Designing a minibinder for an Immunity protein 63 domain-containing protein

The target is an Immunity protein 63 domain-containing protein from Actinomycetes.

Target sequence: MTTISNDKFIEAVVSAAHRKVIELSEEHIFFNGPDPQVMIHIWRKDGFYFSGTSERSYRPGGEIRANDLTTVKQWLVMELFDHLRLSLHLEDIGIAFRWLSPAPHWSQDLETGELLYEGSSTGIIADISTRAALNLPWFMKHSPERLFEIAHIESTKEVCQALFGMPRVPFAKPTDRQE

Starting binder: SRVEAELKRMSLDLLIYLAAVLLHRLENQQEESEEVSSFREKVNSIVDRYNADQPSKDEIKSLVQELMRML

A model of the two together, with the target as the first chain:
């Protein structure tokens, strides 16, 4: 059975970002974030999967909780997306993510932080103080492995097309929308 | 400004995608108006030219700045 500490995908992504995974337990790892004073953690507790950060201590605050490790892997690639591209000397596309609209049919309960799809619980809770809840549904259209591949696409046009589609299709005019 | 400096460093491809993203957000946040329709026509024109004949970087930067002011 694969544990968080021996997950080959997580190790590959973190290594590609030029970071080293540090094991606290079989179900809890961390590594240096972009800010050297910030650690990014991934852990499992009470049947849920989490990711969050810590500063100067190893007591992380949960930025995301999910029922499935797949969601946390998608989160990981999303959080490291710009850093992965920087490590390849490729253009950072993060400004486009900062201006994204909420993904169609997705919303967030502002009292609990829970992500909803067409009003129904997805089992994902995200910190309401970040844009991560707005961006994650767009990334969830792709598997973690596909997201990792997309992060390596050299052409800015092609990476944007792969992640969001042609500018007109995923951000369609009212006449082109699928609603 | 910091926004202007950021836009200056961006590739044409990224500026086109940013304009499309900003228009989408404008359309979701505001009711239809002549102003929203005008921005839609400008962005659609640039996207069409981007697929066939690339527009100037300065033209797109100006449009992006106008869209950001609307949001």
């Amino acid at each position: 059975m694969t544990t968080i500490s021996n997950d080959k995908f997580i190790e590959a992504v973190v290594s590609a970002a030029h970071r080293k995974v540090i094991e606290l337990s079989e179900e809890h790892i961390f590594f240096n974030g972009p800010d050297p004073q910030v650690m990014i953690h991934i852990w499992r507790k009470d049947g849920f999967y989490f990711s969050g950060t810590s500063e100067r201590s190893y007591r992380p605050g949960g930025e995301i909780r999910a029922n499935d490790l797949t969601t946390v892997k998608q989160w990981l690639v999303m959080e490291l997306f710009d850093h992965l591209r920087l490590s390849l000397h490729l253009e950072d596309i993060g400004i486009a993510f900062r201006w994204l609209s909420p993904a169609p049919h997705w919303s967030q309960d502002l009292e609990t932080g829970e992500l909803l799809y067409e009003g129904s619980s997805t089992g994902i809770i995200a910190d309401i103080s970040t844009r991560a809840a707005l961006n994650l549904p767009w990334f969830m259209k792709h598997s973690p492995e596909r997201l990792f591949e997309i992060a390596h696409i050299e052409s800015t046009k092609e990476v944007c097309q792969a992640l969001f589609g042609m500018p007109r299709v995923p951000f369609a005019k009212p006449t082109d929308r699928q609603e | 400004s910091r926004v202007e400096a950021e836009l200056k460093r961006m590739s044409l491809d990224l500026l086109i995608y940013l304009a499309a993203v900003l228009l989408h957000r404008l359309e979701n946040q505001q009711e239809e108006s002549e102003e929203v329709s005008s921005f839609r026509e400008k962005v659609n024109s640039i996207v069409d030219r981007y697929n066939a004949d690339q527009p100037s970087k300065d033209e797109i930067k100006s449009l992006v700045q106008e869209l950001m002011r609307m949001l």

All structures and binding changes described here are computational predictions, unconfirmed by measurement.

Problem: What is the predicted effect on binding of mutating the starting binder's methionine 10 to lysine and alanine 52 to tryptophan?

Solution: Positive. Both are loop positions. Met10 rests against target Ile95, whereas Lys10 forms a salt bridge with target Asp92. Trp52 reaches target Arg177, where alanine had no lasting contact. Either the charge pairing or the larger surface may help. This variant becomes the reference, the design carried forward.

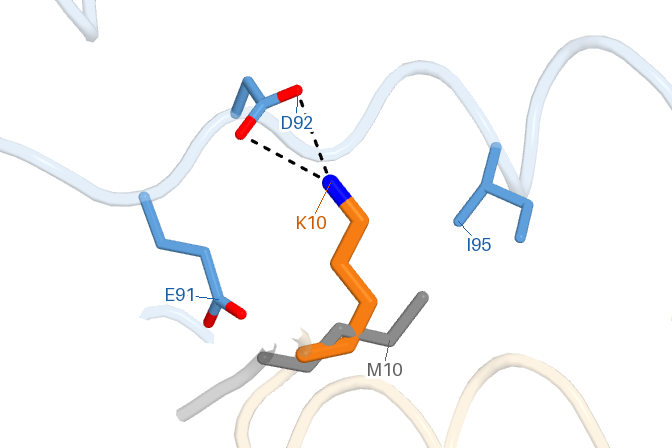
Methionine 10 to lysine near target Asp92 and Ile95, with the old side chain gray, the new orange and target residues blue. Each close-up shows one of several predicted models, with close polar atoms joined by dashes; the description keeps to bonds found in a majority of the models.

Problem: How should a variant with alanine 20 to serine, valine 21 to methionine and glutamate 27 to asparagine rank in predicted binding?

Solution: Far below the reference, with no reliable placement on the target. In the reference's second helix, Ala20 meets target Pro167, Val21 meets target Trp99 and Leu100, and Glu27 has no regular partner. Added polarity and length may disturb this nonpolar fit.

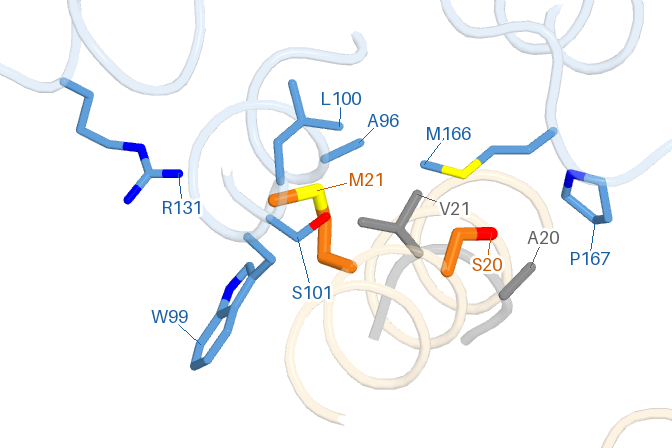
Alanine 20 to serine and valine 21 to methionine, overlaid on the reference near target Trp99, Leu100 and Pro167.

Problem: Tell me whether mutating tyrosine 17 to isoleucine, alanine 20 to serine and histidine 24 to glutamate gains or loses predicted affinity.

Solution: It loses heavily, and the bound arrangement is uncertain. The reference's Tyr17, also in helix 2, touches target Ala96, Cys160, Phe164, Met166 and Pro167 and hydrogen-bonds to the target backbone. Binder His24 hydrogen-bonds to target Ser101. All three mutations alter contacting residues, so blame cannot be assigned.

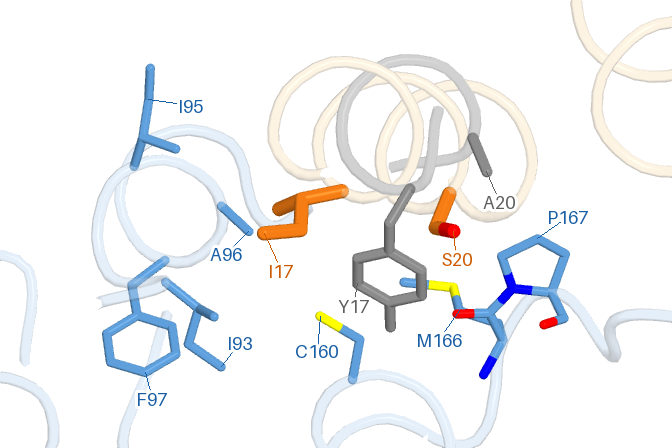
Tyrosine 17 to isoleucine and alanine 20 to serine, overlaid on the reference near target Cys160 and Pro167.

Problem: Is a variant with tyrosine 17 to alanine, arginine 49 to alanine and leucine 71 to phenylalanine expected to outperform the reference?

Solution: No, it underperforms badly and finds no convincing position. Alanine cannot supply binder Tyr17's ring or hydroxyl, and phenylalanine may fit differently where the terminal Leu71 meets target Trp99. Binder Arg49 has no persistent contact to lose.

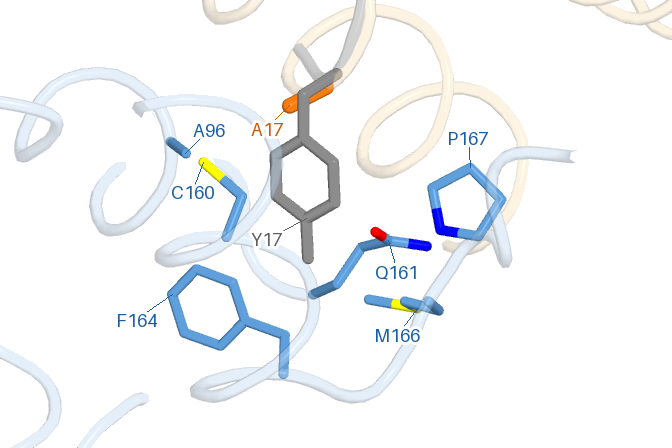
Tyrosine 17 to alanine, overlaid on the reference near target Cys160, Phe164 and Met166.

Problem: Is a variant with leucine 23 to methionine and serine 37 to glutamate predicted to bind less well than the reference?

Solution: Yes, far less well, with no dependable complex. Neither original residue, in binder helices 2 and 3 respectively, steadily touches the target, so the contacts do not explain this.

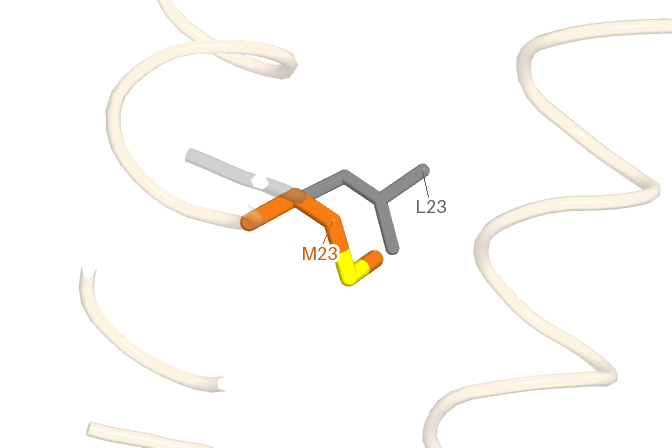
Leucine 23 to methionine, overlaid on the reference, with no target residue close enough to draw.

Problem: Could you say whether mutating aspartate 13 to glutamine and asparagine 28 to glutamine is favourable for predicted binding?

Solution: No, it is strongly unfavourable, leaving the binder's placement unresolved. In the reference's second helix, Asp13 lies against target Thr156 and Lys157, and Asn28 hydrogen-bonds to target Ser101. Removing a negative charge beside that lysine may contribute.

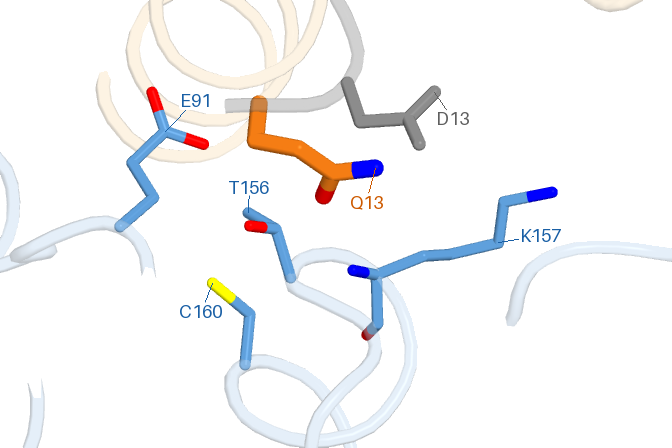
Aspartate 13 to glutamine, overlaid on the reference near target Thr156 and Lys157.

Problem: What is the computed effect on binding of valine 21 to methionine with histidine 24 to glutamate?

Solution: Sharply negative, with no trustworthy bound structure. Methionine may fit poorly in Val21's place beside target Trp99 and Leu100. Glutamate puts a charge where the His24 ring meets the target's nonpolar Met166, another possible cost.

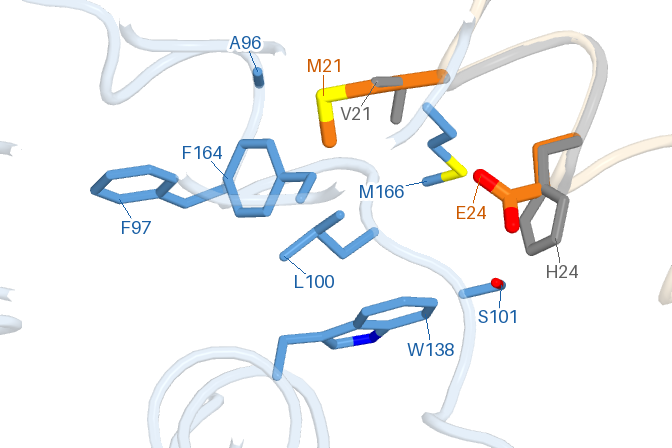
Valine 21 to methionine and histidine 24 to glutamate, overlaid on the reference near target Leu100, Ser101 and Met166.

Problem: Where does a variant with just alanine 20 to serine and valine 21 to methionine rank in predicted binding?

Solution: Far below the reference, and it cannot be placed reliably. The pair is damaging even with binder Glu27 intact, suggesting that the surface around target Trp99, Leu100 and Pro167 prefers compact, nonpolar partners.

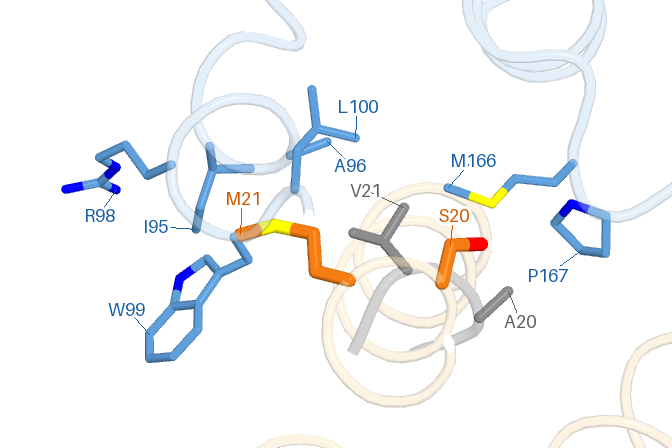
Alanine 20 to serine and valine 21 to methionine, overlaid on the reference near target Trp99, Met166 and Pro167.

Problem: Tell me whether mutating tyrosine 17 to isoleucine, asparagine 28 to glutamine and glutamate 32 to aspartate gains or loses predicted affinity.

Solution: It gains, and this variant becomes the reference. Ile17 gives up tyrosine's hydrogen bonds but nestles against target Thr156, Cys160 and Phe171. Binder Gln28 only grazes target Ser101, and loop position 32 remains without a stable partner. Binder Val21, His24 and Val47 gain contacts with target Met166, Arg168 and Phe171 respectively.

The smaller, branched isoleucine may let neighbouring groups settle closer, though its effect is not isolated. Both Ile17 and Gln28 appear in earlier losing variants, so a poor combination does not rule out each of its mutations.

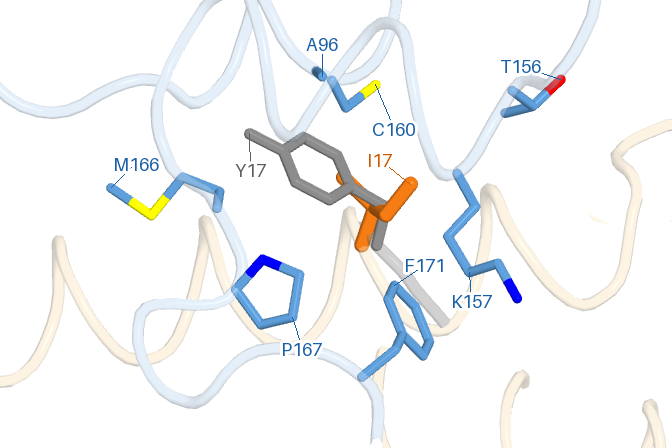
Tyrosine 17 to isoleucine near target Thr156, Cys160 and Phe171.

Problem: Is it correct to expect a variant with valine 3 to leucine and valine 21 to methionine to outperform this reference?

Solution: No, it underperforms. Position 3, in helix 1, has no lasting target contact either way. Met21 reaches target Ala96 and Phe164 but leaves Trp99, and binder Arg25 loses its hydrogen bond to that tryptophan's backbone. The new contacts apparently fail to compensate.

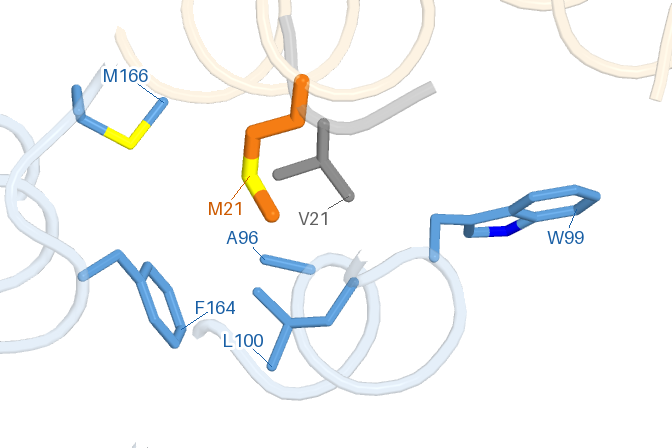
Valine 21 to methionine near target Ala96, Trp99 and Phe164.

Problem: With Ile17 now present, do alanine 20 to serine and valine 21 to methionine weaken predicted binding?

Solution: Yes, greatly, and the binder shifts position. Ser20 loses alanine's contact with target Pro167 and only brushes Val169, while Met21 trades target Trp99 for Ala96. Binder Asp13, Leu14 and His24 also lose contacts, so the disturbance appears to spread along the helix despite some gains elsewhere.

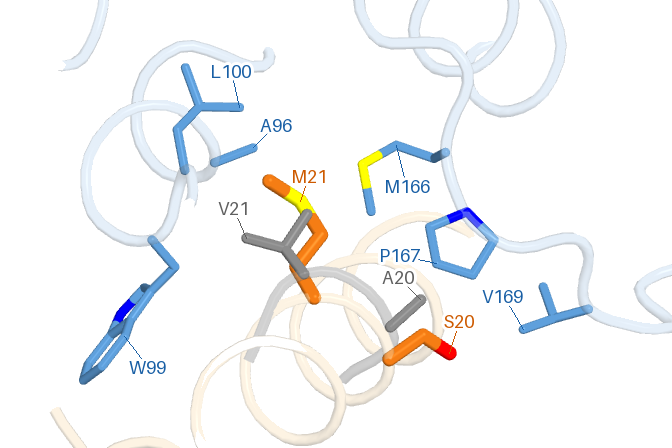
Valine 21 to methionine and alanine 20 to serine near target Trp99, Pro167 and Val169.

Problem: Could you say whether valine 21 to methionine with proline 55 to valine is favourable for modelled binding?

Solution: No, unfavourable. Loop position 55 has no consistent target partner before or after. Met21 leaves target Trp99 and Met166 while gaining Ala96, and binder Asp13, Leu14 and Ala20 lose target Thr156, Ile95 and Pro167 respectively. The recurring pattern suggests that methionine is too long here.

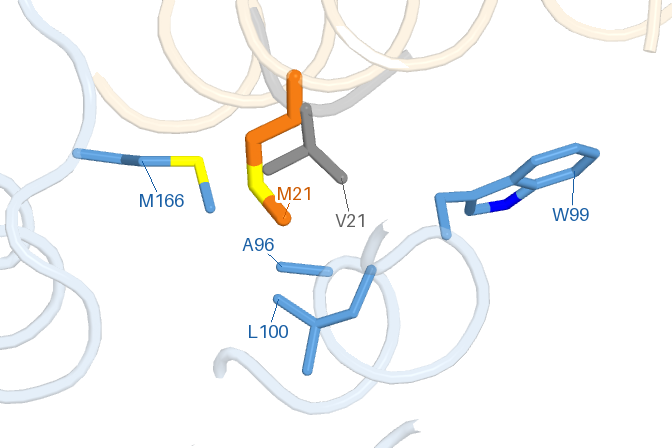
Valine 21 to methionine near target Ala96, Trp99 and Leu100.

Problem: How do leucine 18 to valine, alanine 20 to serine and valine 21 to methionine affect predicted binding?

Solution: Negatively. Helix 2 positions 18 and 21 both give up target Trp99 and pick up Ala96, while Ser20 meets target Pro170 instead of Pro167. The drop is milder than with Ser20 and Met21 alone, perhaps because the shorter Val18 makes room for methionine.

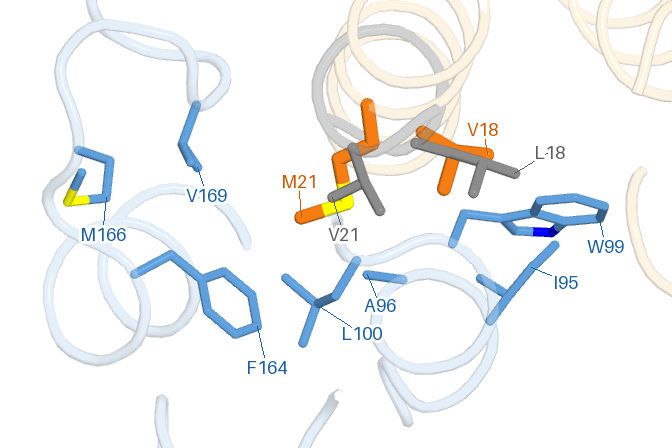
Valine 21 to methionine and leucine 18 to valine near target Ile95, Ala96 and Trp99.

Problem: How should a variant with arginine 25 to asparagine, asparagine 44 to histidine and valine 47 to alanine rank in predicted binding?

Solution: Far below the reference. Asn25 keeps the hydrogen bond to target Trp99's backbone, adds one to Ser101 and removes a like charge near target Arg131. In binder helix 3, however, position 44 loses target Val169, and position 47 loses target Pro167 and Phe171. Binder Val21 and His24 shed contacts too. These losses plausibly outweigh any electrostatic relief.

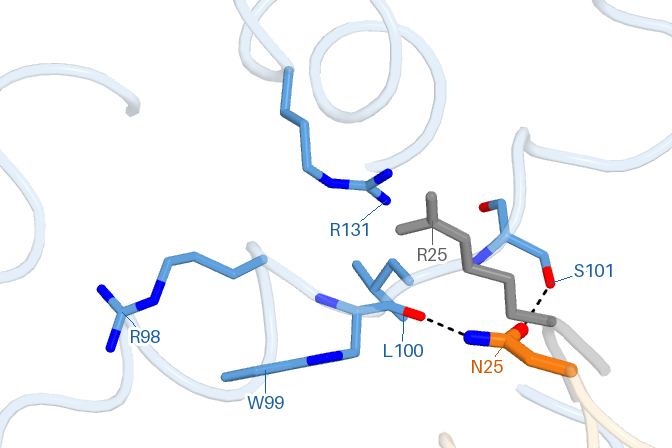
Arginine 25 to asparagine near target Trp99, Ser101 and Arg131.

Problem: Tell me whether mutating glutamate 6 to tryptophan, histidine 24 to glutamine and asparagine 44 to valine gains or loses predicted affinity.

Solution: It loses a great deal, and no clear binding mode emerges. Tryptophan cannot reproduce the salt bridge from Glu6, in helix 1, to target Arg98. Glutamine may poorly mimic His24, which hydrogen-bonds to target Ser101 and Arg168 and leans on Trp138 and Met166. Binder Asn44's contact with target Val169 is also at stake.

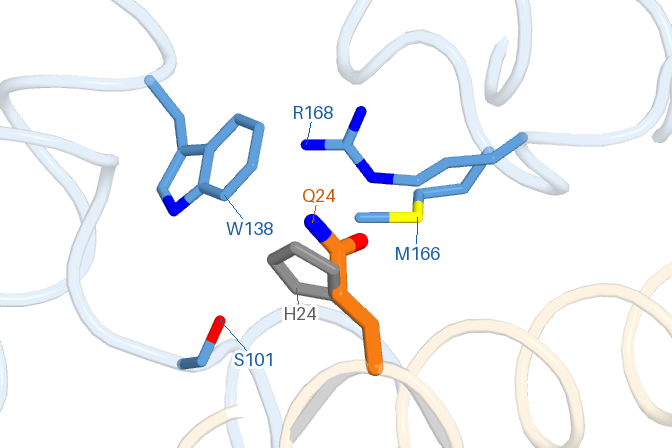
Histidine 24 to glutamine, overlaid on the reference near target Ser101, Trp138 and Arg168.

Problem: Is a variant with leucine 14 to alanine, alanine 20 to serine and leucine 22 to tyrosine expected to outperform the reference?

Solution: No, it falls far short, with no credible placement. In helix 2, alanine probably leaves a gap where Leu14 touches target Glu91, Ile93, Ile95 and Thr156. Tyrosine may crowd Leu22's spot on target Trp99, and serine adds polarity beside target Pro167.

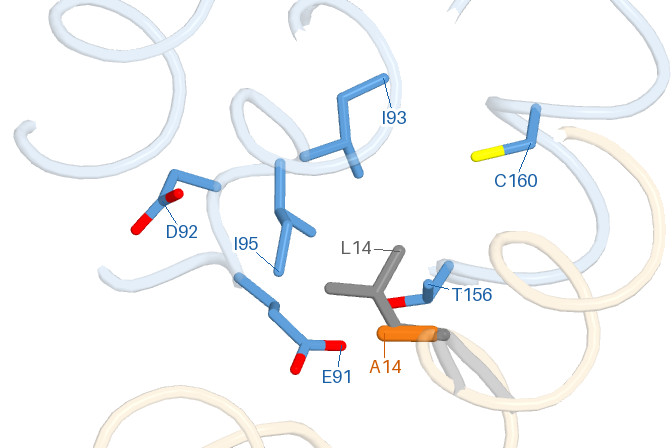
Leucine 14 to alanine, overlaid on the reference near target Ile93, Ile95 and Thr156.

The best design overall carries Lys10, Ile17, Gln28, Asp32 and Trp52. It is predicted to bind far better than the start, with a confidently modelled interface.

Final binder: SRVEAELKRKSLDLLIILAAVLLHRLEQQQEDSEEVSSFREKVNSIVDRYNWDQPSKDEIKSLVQELMRML

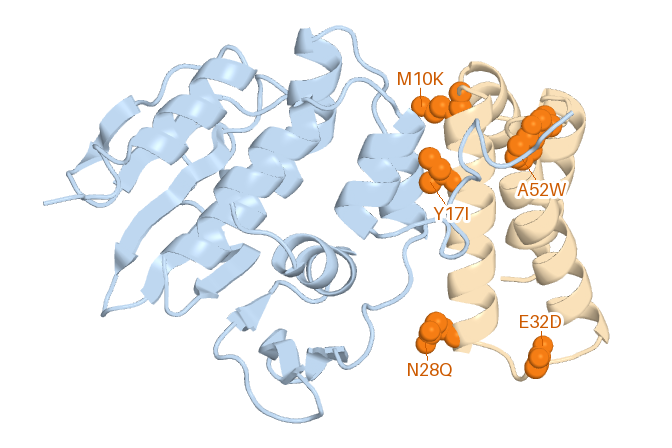
The final complex, with the target pale blue, the binder pale orange and side chains differing from the start as orange spheres.

The predictions favour a closely fitted nonpolar face on binder helix 2. Leu14 and Leu18 cover target Ile95, and Leu18, Val21 and Leu22 gather around target Trp99, joined by the binder's C-terminal Met68 and Leu71. A small Ala20 suits target Pro167, while branched Ile17 and helix 3's Val47 meet target Phe171.

Around this core, the favoured binder offers an acid at position 6 for target Arg98, a base at 10 for target Asp92, a hydrogen-bonding histidine at 24 for target Ser101 and Arg168, and a large aromatic at 52 for target Arg177. Because the mutations come in groups, these individual preferences are inferences. The predictions argue against methionine at binder position 21, serine at 20, replacing His24, or trimming Leu14 or Val47 to alanine.